# Fitting a Minibinder to Campylobacter VirB7

The surface covered by the binder was a largely hydrophobic patch of helices, strands and loops, with acidic residues at its margins. It belonged to virB7, a putative type IV secretion system lipoprotein from Campylobacter.

Target sequence: MKKIIFGASAALLLAGCGSNVDLVKDGVMEFDKSITVGDAIDNYKACKSVKWSEFTSTDKREVVEARCTLKDEYKSKYDISVEGSIELTIQFNINKDGETFEFRYAGISADGKETPDLGAEALAAIYANDDS

Starting 73-residue minibinder: VSIAELRRIARQLPPDVRRIAERFIDRLERSGDERQRRLLHTYLMAGPAQASNPEDFERFVERPGHLLRLLAQ

This is the structural model for those sequences.
């Protein structure tokens, strides 16, 4: 039951006009406050490009997602036999306070198939900027 | 991050994961591999729930920083 007064929530325009994507991209993880999440992922050298989005999950969580398209060179370097692009997906849950977030999932997908959750291993590679 | 700091963090892990971490830290101390030191530090801090899983941790220490190798499997 949301009252009509939620038009007043728009009065927090400067603080609340950013998307959930902006909240995550401008934020920091506790383990590395020296770099924003956005800068860590956008500058991950394995990524040819990064596309950010947000959605409401089937379990009713607000999720922010970064989809990193891997550079084509990794297919031959690691002898990976796939037709399409290889994508690394990183997801964050927006906490119920609407002001903080937490890591949700990281996985690699290609040709419609996805890995299980890679978790901290993926984050470690991204934050160390390690593609080896 | 120092080896001493990594050992301090590792002592807070469950015993089965702690043993794995301590062996890897001993290896890092001998090798002086700063890149793998940073990888371990980030791994331990990024996802405490995942870092507490001994099977996942064992996989990580066998091939630290080889995220893309999972694509070959």
């Amino acid at each position: 039951m949301k009252k009509i007064i939620f038009g007043a929530s728009a009065a927090l325009l400067l603080a609340g006009c950013g998307s959930n994507v902006d909240l995550v991209k401008d934020g920091v993880m506790e383990f590395d406050k020296s770099i924003t999440v956005g800068d860590a992922i956008d500058n991950y050298k394995a990524c040819k490009s990064v596309k950010w989005s947000e959605f409401t999950s089937t379990d009713k969580r607000e999720v922010v997602e970064a989809r990193c398209t891997l550079k084509d060179e990794y297919k031959s370097k690691y002898d990976i036999s796939v037709e399409g692009s290889i994508e690394l997906t990183i997801q964050f849950n927006i906490n119920k306070d609407g002001e903080t977030f937490e890591f949700r999932y990281a996985g690699i997908s290609a040709d419609g198939k996805e890995t299980p959750d890679l978790g901290a291993e993926a984050l470690a590679a991204i934050y160390a900027n390690d593609d080896s | 991050v120092s080896i001493a700091e990594l050992r301090r963090i590792a002592r807070q892990l469950p015993p089965d994961v702690r043993r794995i971490a301590e062996r890897f830290i001993d290896r890092l101390e001998r090798s002086g591999d700063e890149r793998q030191r940073r990888l371990l530090h980030t791994y331990l801090m990024a996802g405490p729930a995942q870092a507490s899983n001994p099977e996942d941790f064992e996989r990580f220490v066998e091939r630290p920083g080889h995220l893309l190798r999972l694509l070959a499997q």

All structures and outcomes here were computed, and none was measured. Each design was made from the current lead, initially the starting binder, and compared with it.

## 1. Position 42

The first substitution was T to Y at position 42, in binder helix 3, where threonine packed against target F31 and A124. The variant's predicted grip was looser than before. No reliable bound arrangement emerged, perhaps because the ring needed more room than the site offered.

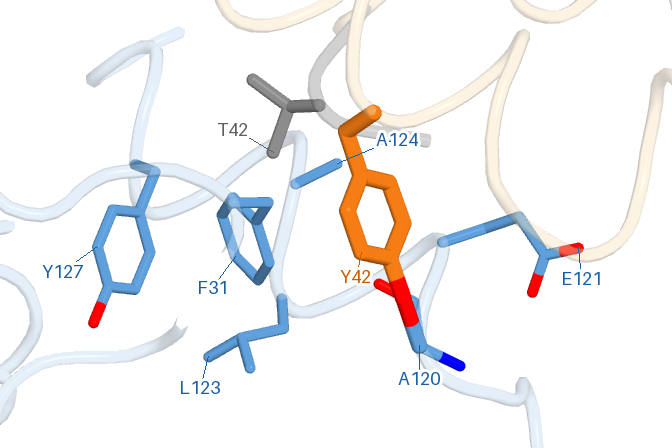
T to Y at position 42 near target F31 and A124, with the old side chain gray, the new one orange and target residues blue. Here and below, any dashes link polar atoms that lie close in one sampled model; the text goes by what most predictions agree on, which may be fewer bonds.

## 2. Positions 43 and 47

This design combined Y to P at position 43 with G to Q at position 47. Y43, in helix 3, lay against target A120 and E121, while the loop residue G47 grazed A120. Predicted engagement faded, and the binder's placement became uncertain. Proline may have disturbed the helix, but the two effects could not be separated.

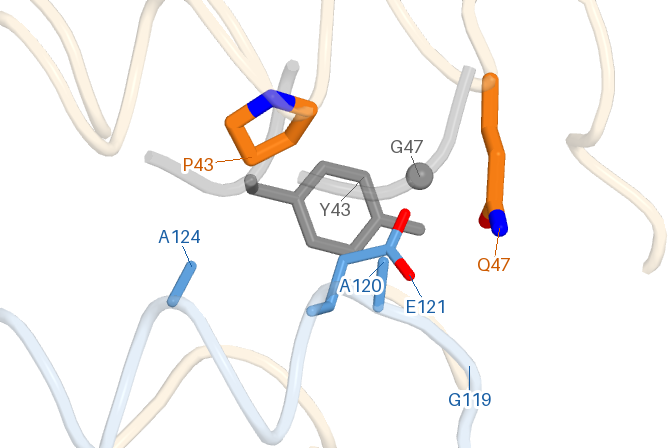
Y to P at position 43 and G to Q at position 47, near target A120 and E121.

## 3. Position 46

Next came A to Y at position 46, where the helix 3 alanine nestled against target F31, A120 and L123. Binding was predicted to weaken relative to the current lead. No dependable complex formed, suggesting that a space suited to a methyl group could not hold a ring.

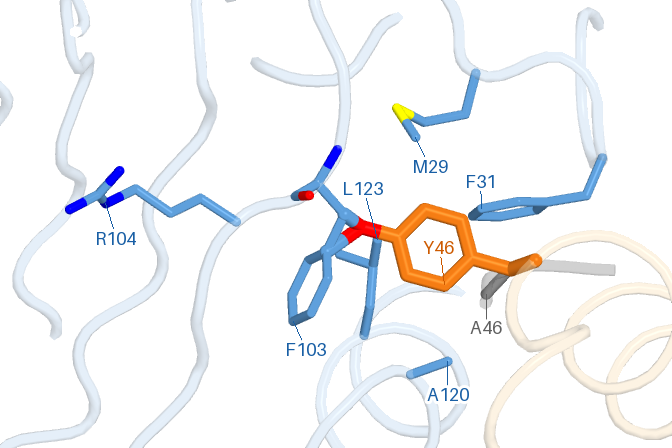
A to Y at position 46, among target F31, A120 and L123.

## 4. Positions 43 and 46

Y to W at position 43 accompanied A to E at position 46. The original residues both touched target A120, with Y43 also meeting E121 and the alanine meeting F31 and L123. The modelled grip loosened, leaving no trustworthy arrangement. Either the larger ring or a carboxylate among hydrophobic neighbours could have been responsible.

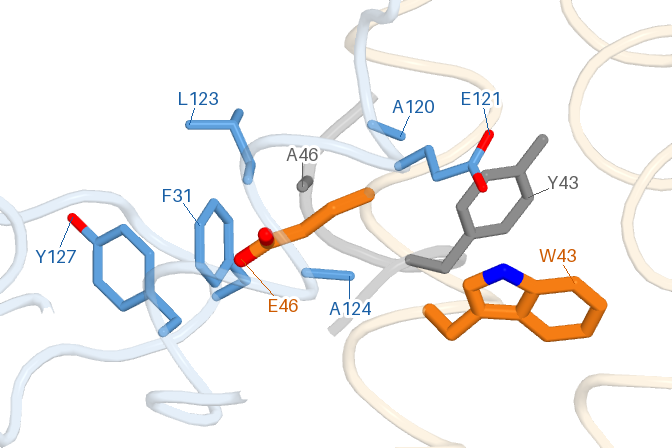
Y to W at position 43 and A to E at position 46, laid onto the earlier pose near target F31, A120 and E121.

## 5. Position 68

In helix 6, L to M at position 68 replaced a leucine resting on target Y74 and Y78. Engagement was expected to remain steady. Methionine kept both tyrosine contacts and also reached target L70, apparently serving as an equivalent hydrophobic filler. The substitution was not retained.

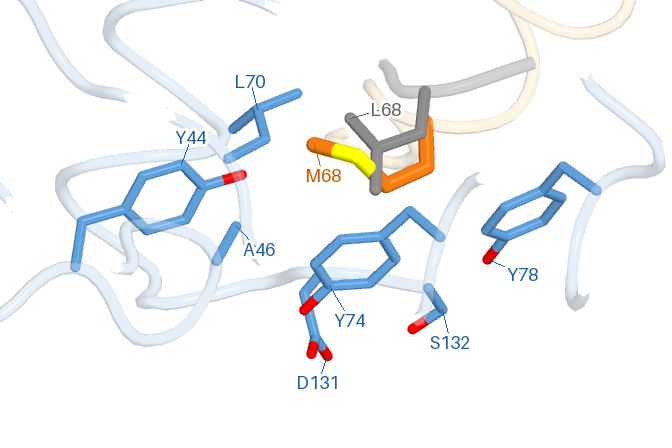
L to M at position 68, beside target L70, Y74 and Y78.

## 6. Position 71

L to V at position 71 shortened a helix 6 side chain that touched target I80, I86 and I108. Predicted binding was essentially unchanged. Valine lost I86 but held the other isoleucines, which seemed sufficient. The current lead stayed in place.

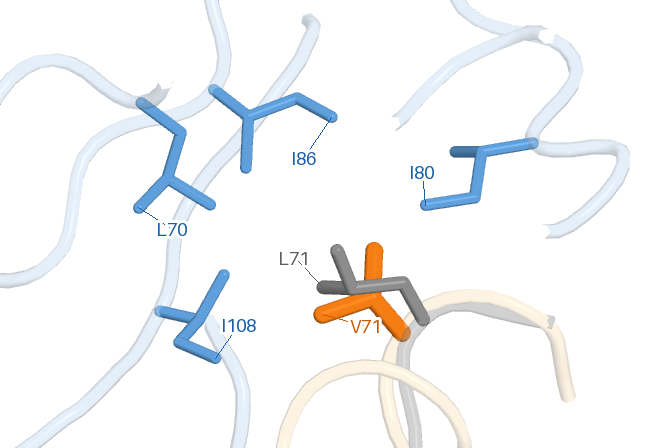
L to V at position 71, facing target I80, I86 and I108.

## 7. Position 46

A to W at position 46 altered the alanine lying against target F31, A120 and L123. The computed grip was looser than the current lead's. As with tyrosine, no convincing complex resulted, consistent with a site too cramped for aromatic bulk.

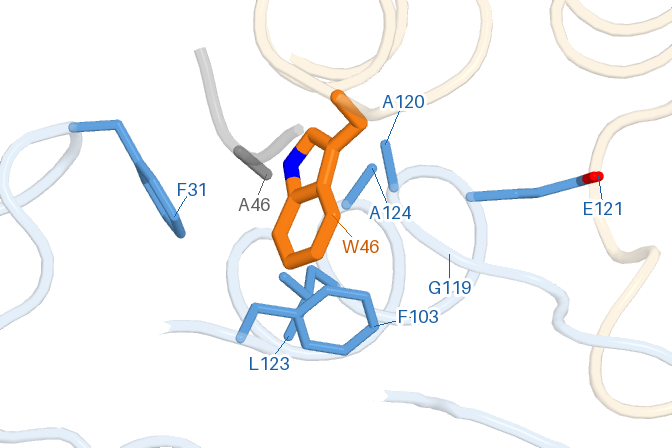
A to W at position 46, laid onto the earlier pose near target F31, A120 and L123.

## 8. Positions 46 and 69

A to K at position 46 was paired with R to Q at position 69. The alanine sat against target F31, A120 and L123, and R69, in helix 6, formed a salt bridge with target E121. Modelled engagement faded, and the binder found no reliable placement. Crowding by lysine and loss of arginine's charge were both plausible causes.

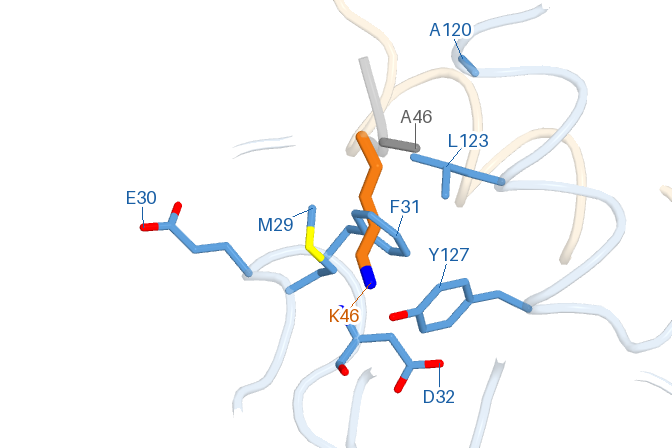
A to K at position 46, laid onto the earlier pose near target F31, A120 and L123.

## 9. Position 42

T to L at position 42 exchanged the threonine touching target F31 and A124 for a larger, nonpolar residue. Binding was predicted to weaken. The bound arrangement was again unresolved, suggesting that hydrophobicity could not compensate for an unsuitable size or shape.

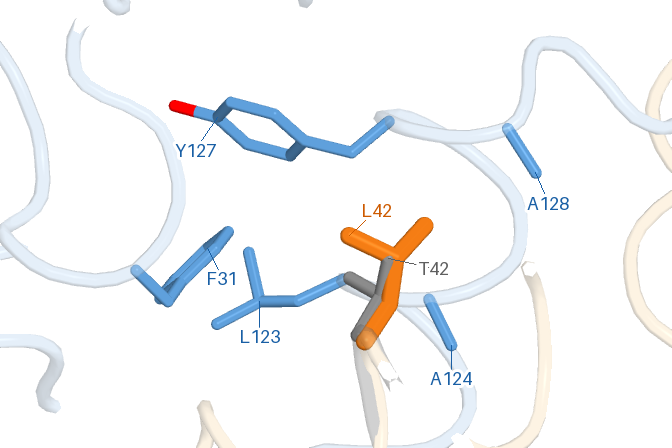
T to L at position 42, laid onto the earlier pose near target F31 and A124.

## 10. Position 39

L to P at position 39 replaced a helix 3 leucine that contacted target A124, A128 and D130. The predicted grip loosened, and no credible complex remained. Proline lacks the amide hydrogen needed for helical hydrogen bonding, so it probably distorted this helix.

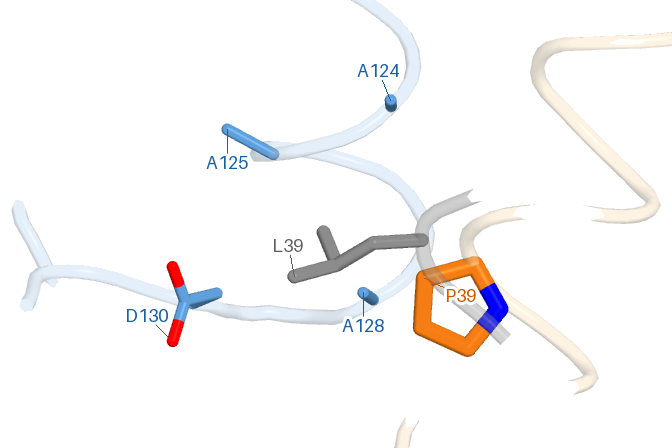
L to P at position 39, laid onto the earlier pose near target A124, A128 and D130.

## 11. Position 71

L to M at position 71 revisited the leucine against target I80, I86 and I108. Computed engagement held steady. Methionine kept I80 and I108 and traded I86 for S109. Like valine, it suggested a forgiving hydrophobic site, and it was not carried forward.

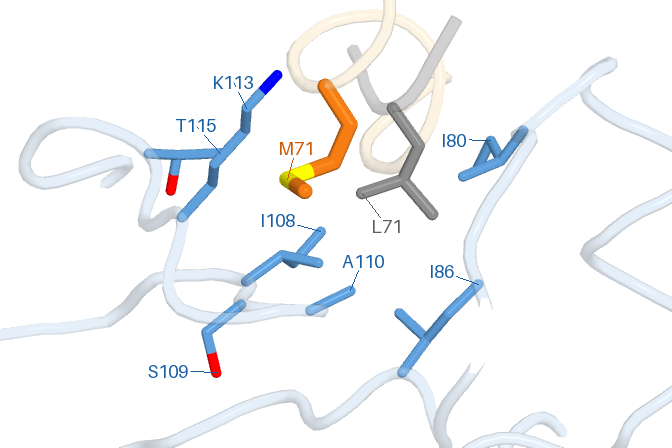
L to M at position 71, near target I80, I86, I108 and S109.

## 12. Positions 47 and 66

Two loop substitutions came together: G to R at position 47 and H to N at position 66. G47 only brushed target A120, while H66 packed against target S132 and hydrogen-bonded to its backbone. Predicted binding improved greatly, and this design became the current lead.

R47 packed against target F103, hydrogen-bonded to the R104 backbone and formed a salt bridge with D117. Arginine suits such a site because its long stem can pack while its charged tip reaches polar partners. N66 preserved histidine's contacts. Elsewhere, binder H41 gained target F31 and binder T42 gained target L123, while binder R35 lost its hydrogen bond to S132. The new contacts pointed toward arginine, although this design alone could not apportion credit.

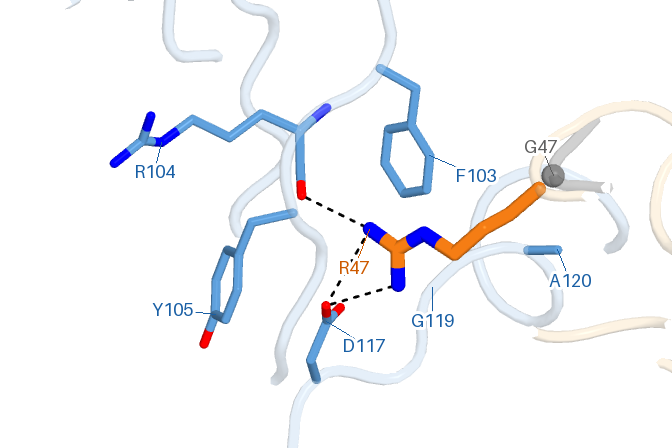
G to R at position 47, near target F103, R104 and D117.

## 13. Position 47

R to L at position 47 replaced the arginine that met target F103, R104 and D117. The modelled grip was far looser than before. Leucine merely skimmed target A120, and binder Q50 lost a hydrogen bond to the target L118 backbone. A shorter, purely hydrophobic side chain apparently could not substitute for arginine's reach and charge.

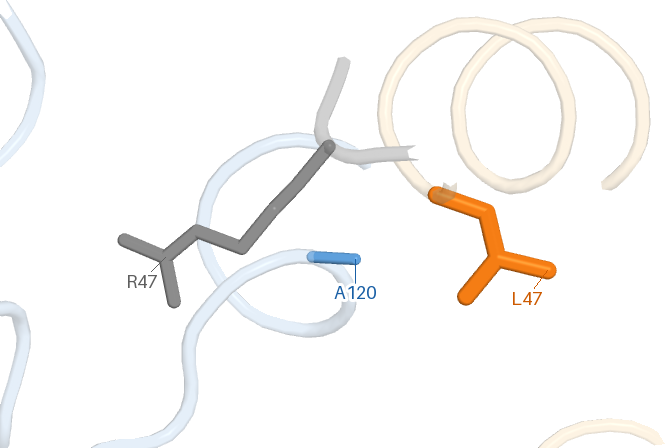
R to L at position 47 near target A120, with the old binder laid onto the new pose.

## 14. Position 39

L to A at position 39 trimmed the leucine lying against target A124, A128 and D130. Engagement was predicted to intensify, and this design became the current lead.

A39 made only light contact with A124 and A128. Binder L67 picked up packing against target L88 and I108, while binder A46 lost target L123. Unlike proline, alanine favors a helix, and its small size may have let the binder settle differently. The local contacts alone did not explain the gain.

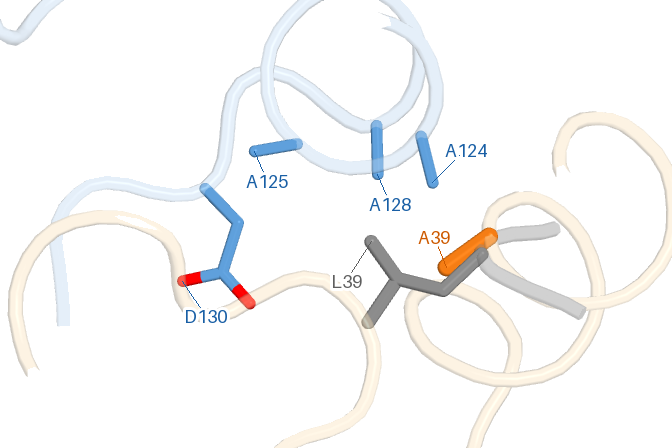
L to A at position 39, opposite target A124, A128 and D130.

## 15. Positions 42 and 50

T to V at position 42 was combined with Q to V at position 50. T42 packed against target F31, L123 and A124. Q50, in helix 4, lay against target G119 and A120 and hydrogen-bonded to the backbones of L118 and A120. Predicted binding weakened sharply.

V42, similar in shape to threonine, kept the same partners. V50 made no lasting contact, and binder H41 lost target F31. The loss of glutamine's hydrogen bonds was the likelier cause, though neither substitution was tested alone.

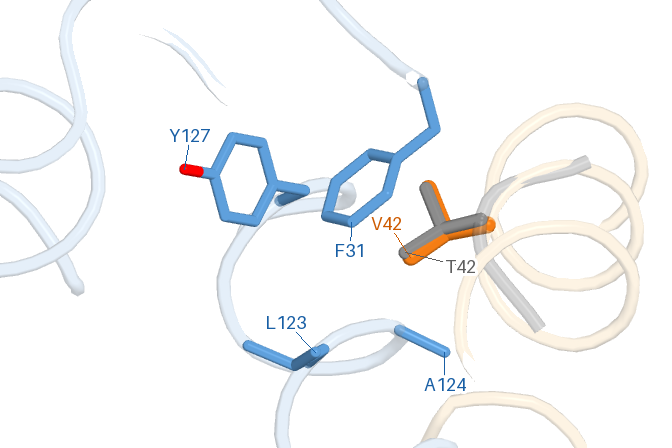
T to V at position 42, against target F31, L123 and A124.

## 16. Position 42

T to E at position 42 replaced the threonine seated against target F31, L123 and A124. The expected grip was much looser, with no dependable bound arrangement. Glutamate probably brought both excess length and a poorly solvated charge into this hydrophobic site.

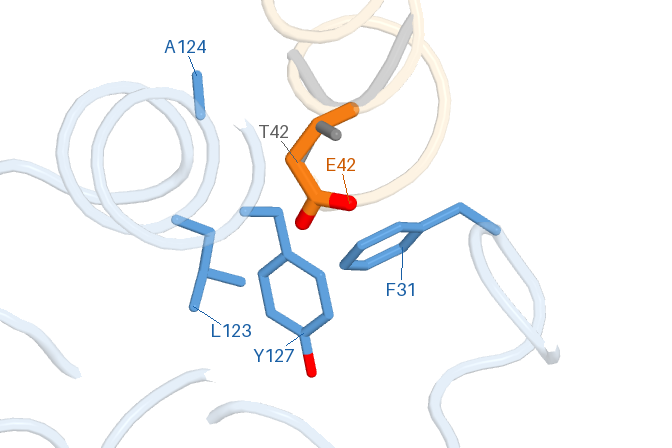
T to E at position 42, laid onto the earlier pose near target F31, L123 and A124.

## 17. Position 47

R to G at position 47 restored the original residue in place of the arginine contacting target F103, R104 and D117. Predicted engagement faded steeply. Glycine only grazed target A120, binder H41 lost target F31, and binder Q50 lost its packing on A120. A new salt bridge between binder R63 and target E121 did not compensate. Because N66 was still present, this reversal supported arginine as a major source of the earlier gain.

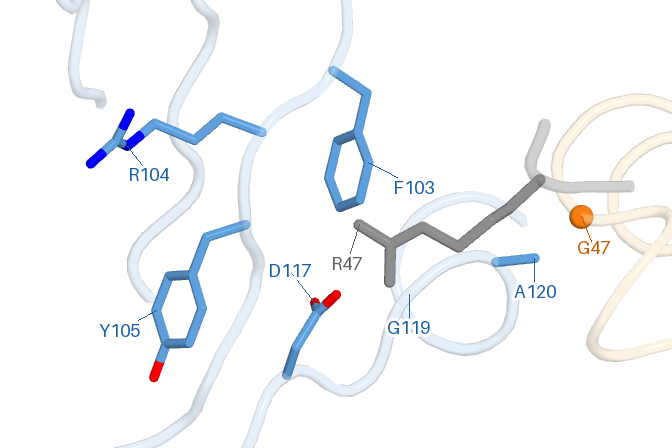
R to G at position 47, near target F103, R104, D117 and A120.

## The resulting binder

Design 14 was the best overall, carrying L to A at position 39, G to R at position 47 and H to N at position 66. Its interface was modelled with confidence, and its predicted binding far exceeded that of the starting binder.

Final sequence: VSIAELRRIARQLPPDVRRIAERFIDRLERSGDERQRRALHTYLMARPAQASNPEDFERFVERPGNLLRLLAQ

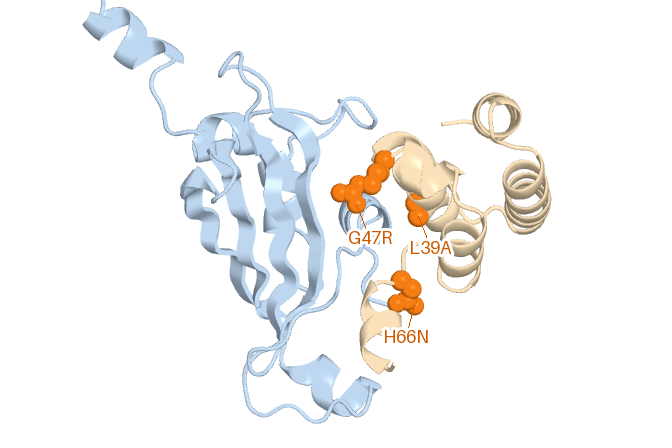
The final complex, with the target pale blue, the binder pale orange and side chains differing from the start as orange spheres.

## What the target favored

The predictions favored arginine at binder position 47, reaching target F103, R104 and D117, over either leucine or glycine. Glutamine at position 50 also appeared worth keeping for its hydrogen bonds to the target backbone. At position 66, asparagine maintained contact with target S132 without a demonstrated advantage of its own.

Along helix 3, they favored compact residues facing the target's F31 and its helix around A124: alanine at positions 39 and 46 and threonine at 42. Every design with a bulkier or charged residue at 42 or 46, or a proline in this helix, fared worse in the predictions. Y43 stayed against target A120 and E121, but was never changed alone.

In helix 6, binder L67, L68 and L71 covered the hydrophobic surface around target Y74, Y78, I80 and I108. Methionine at 68 and valine or methionine at 71 were tolerated without predicted benefit. Overall, the predictions favored keeping this helix hydrophobic, sparing helix 3 from bulk, buried charge and proline, and preserving the polar reach of positions 47 and 50.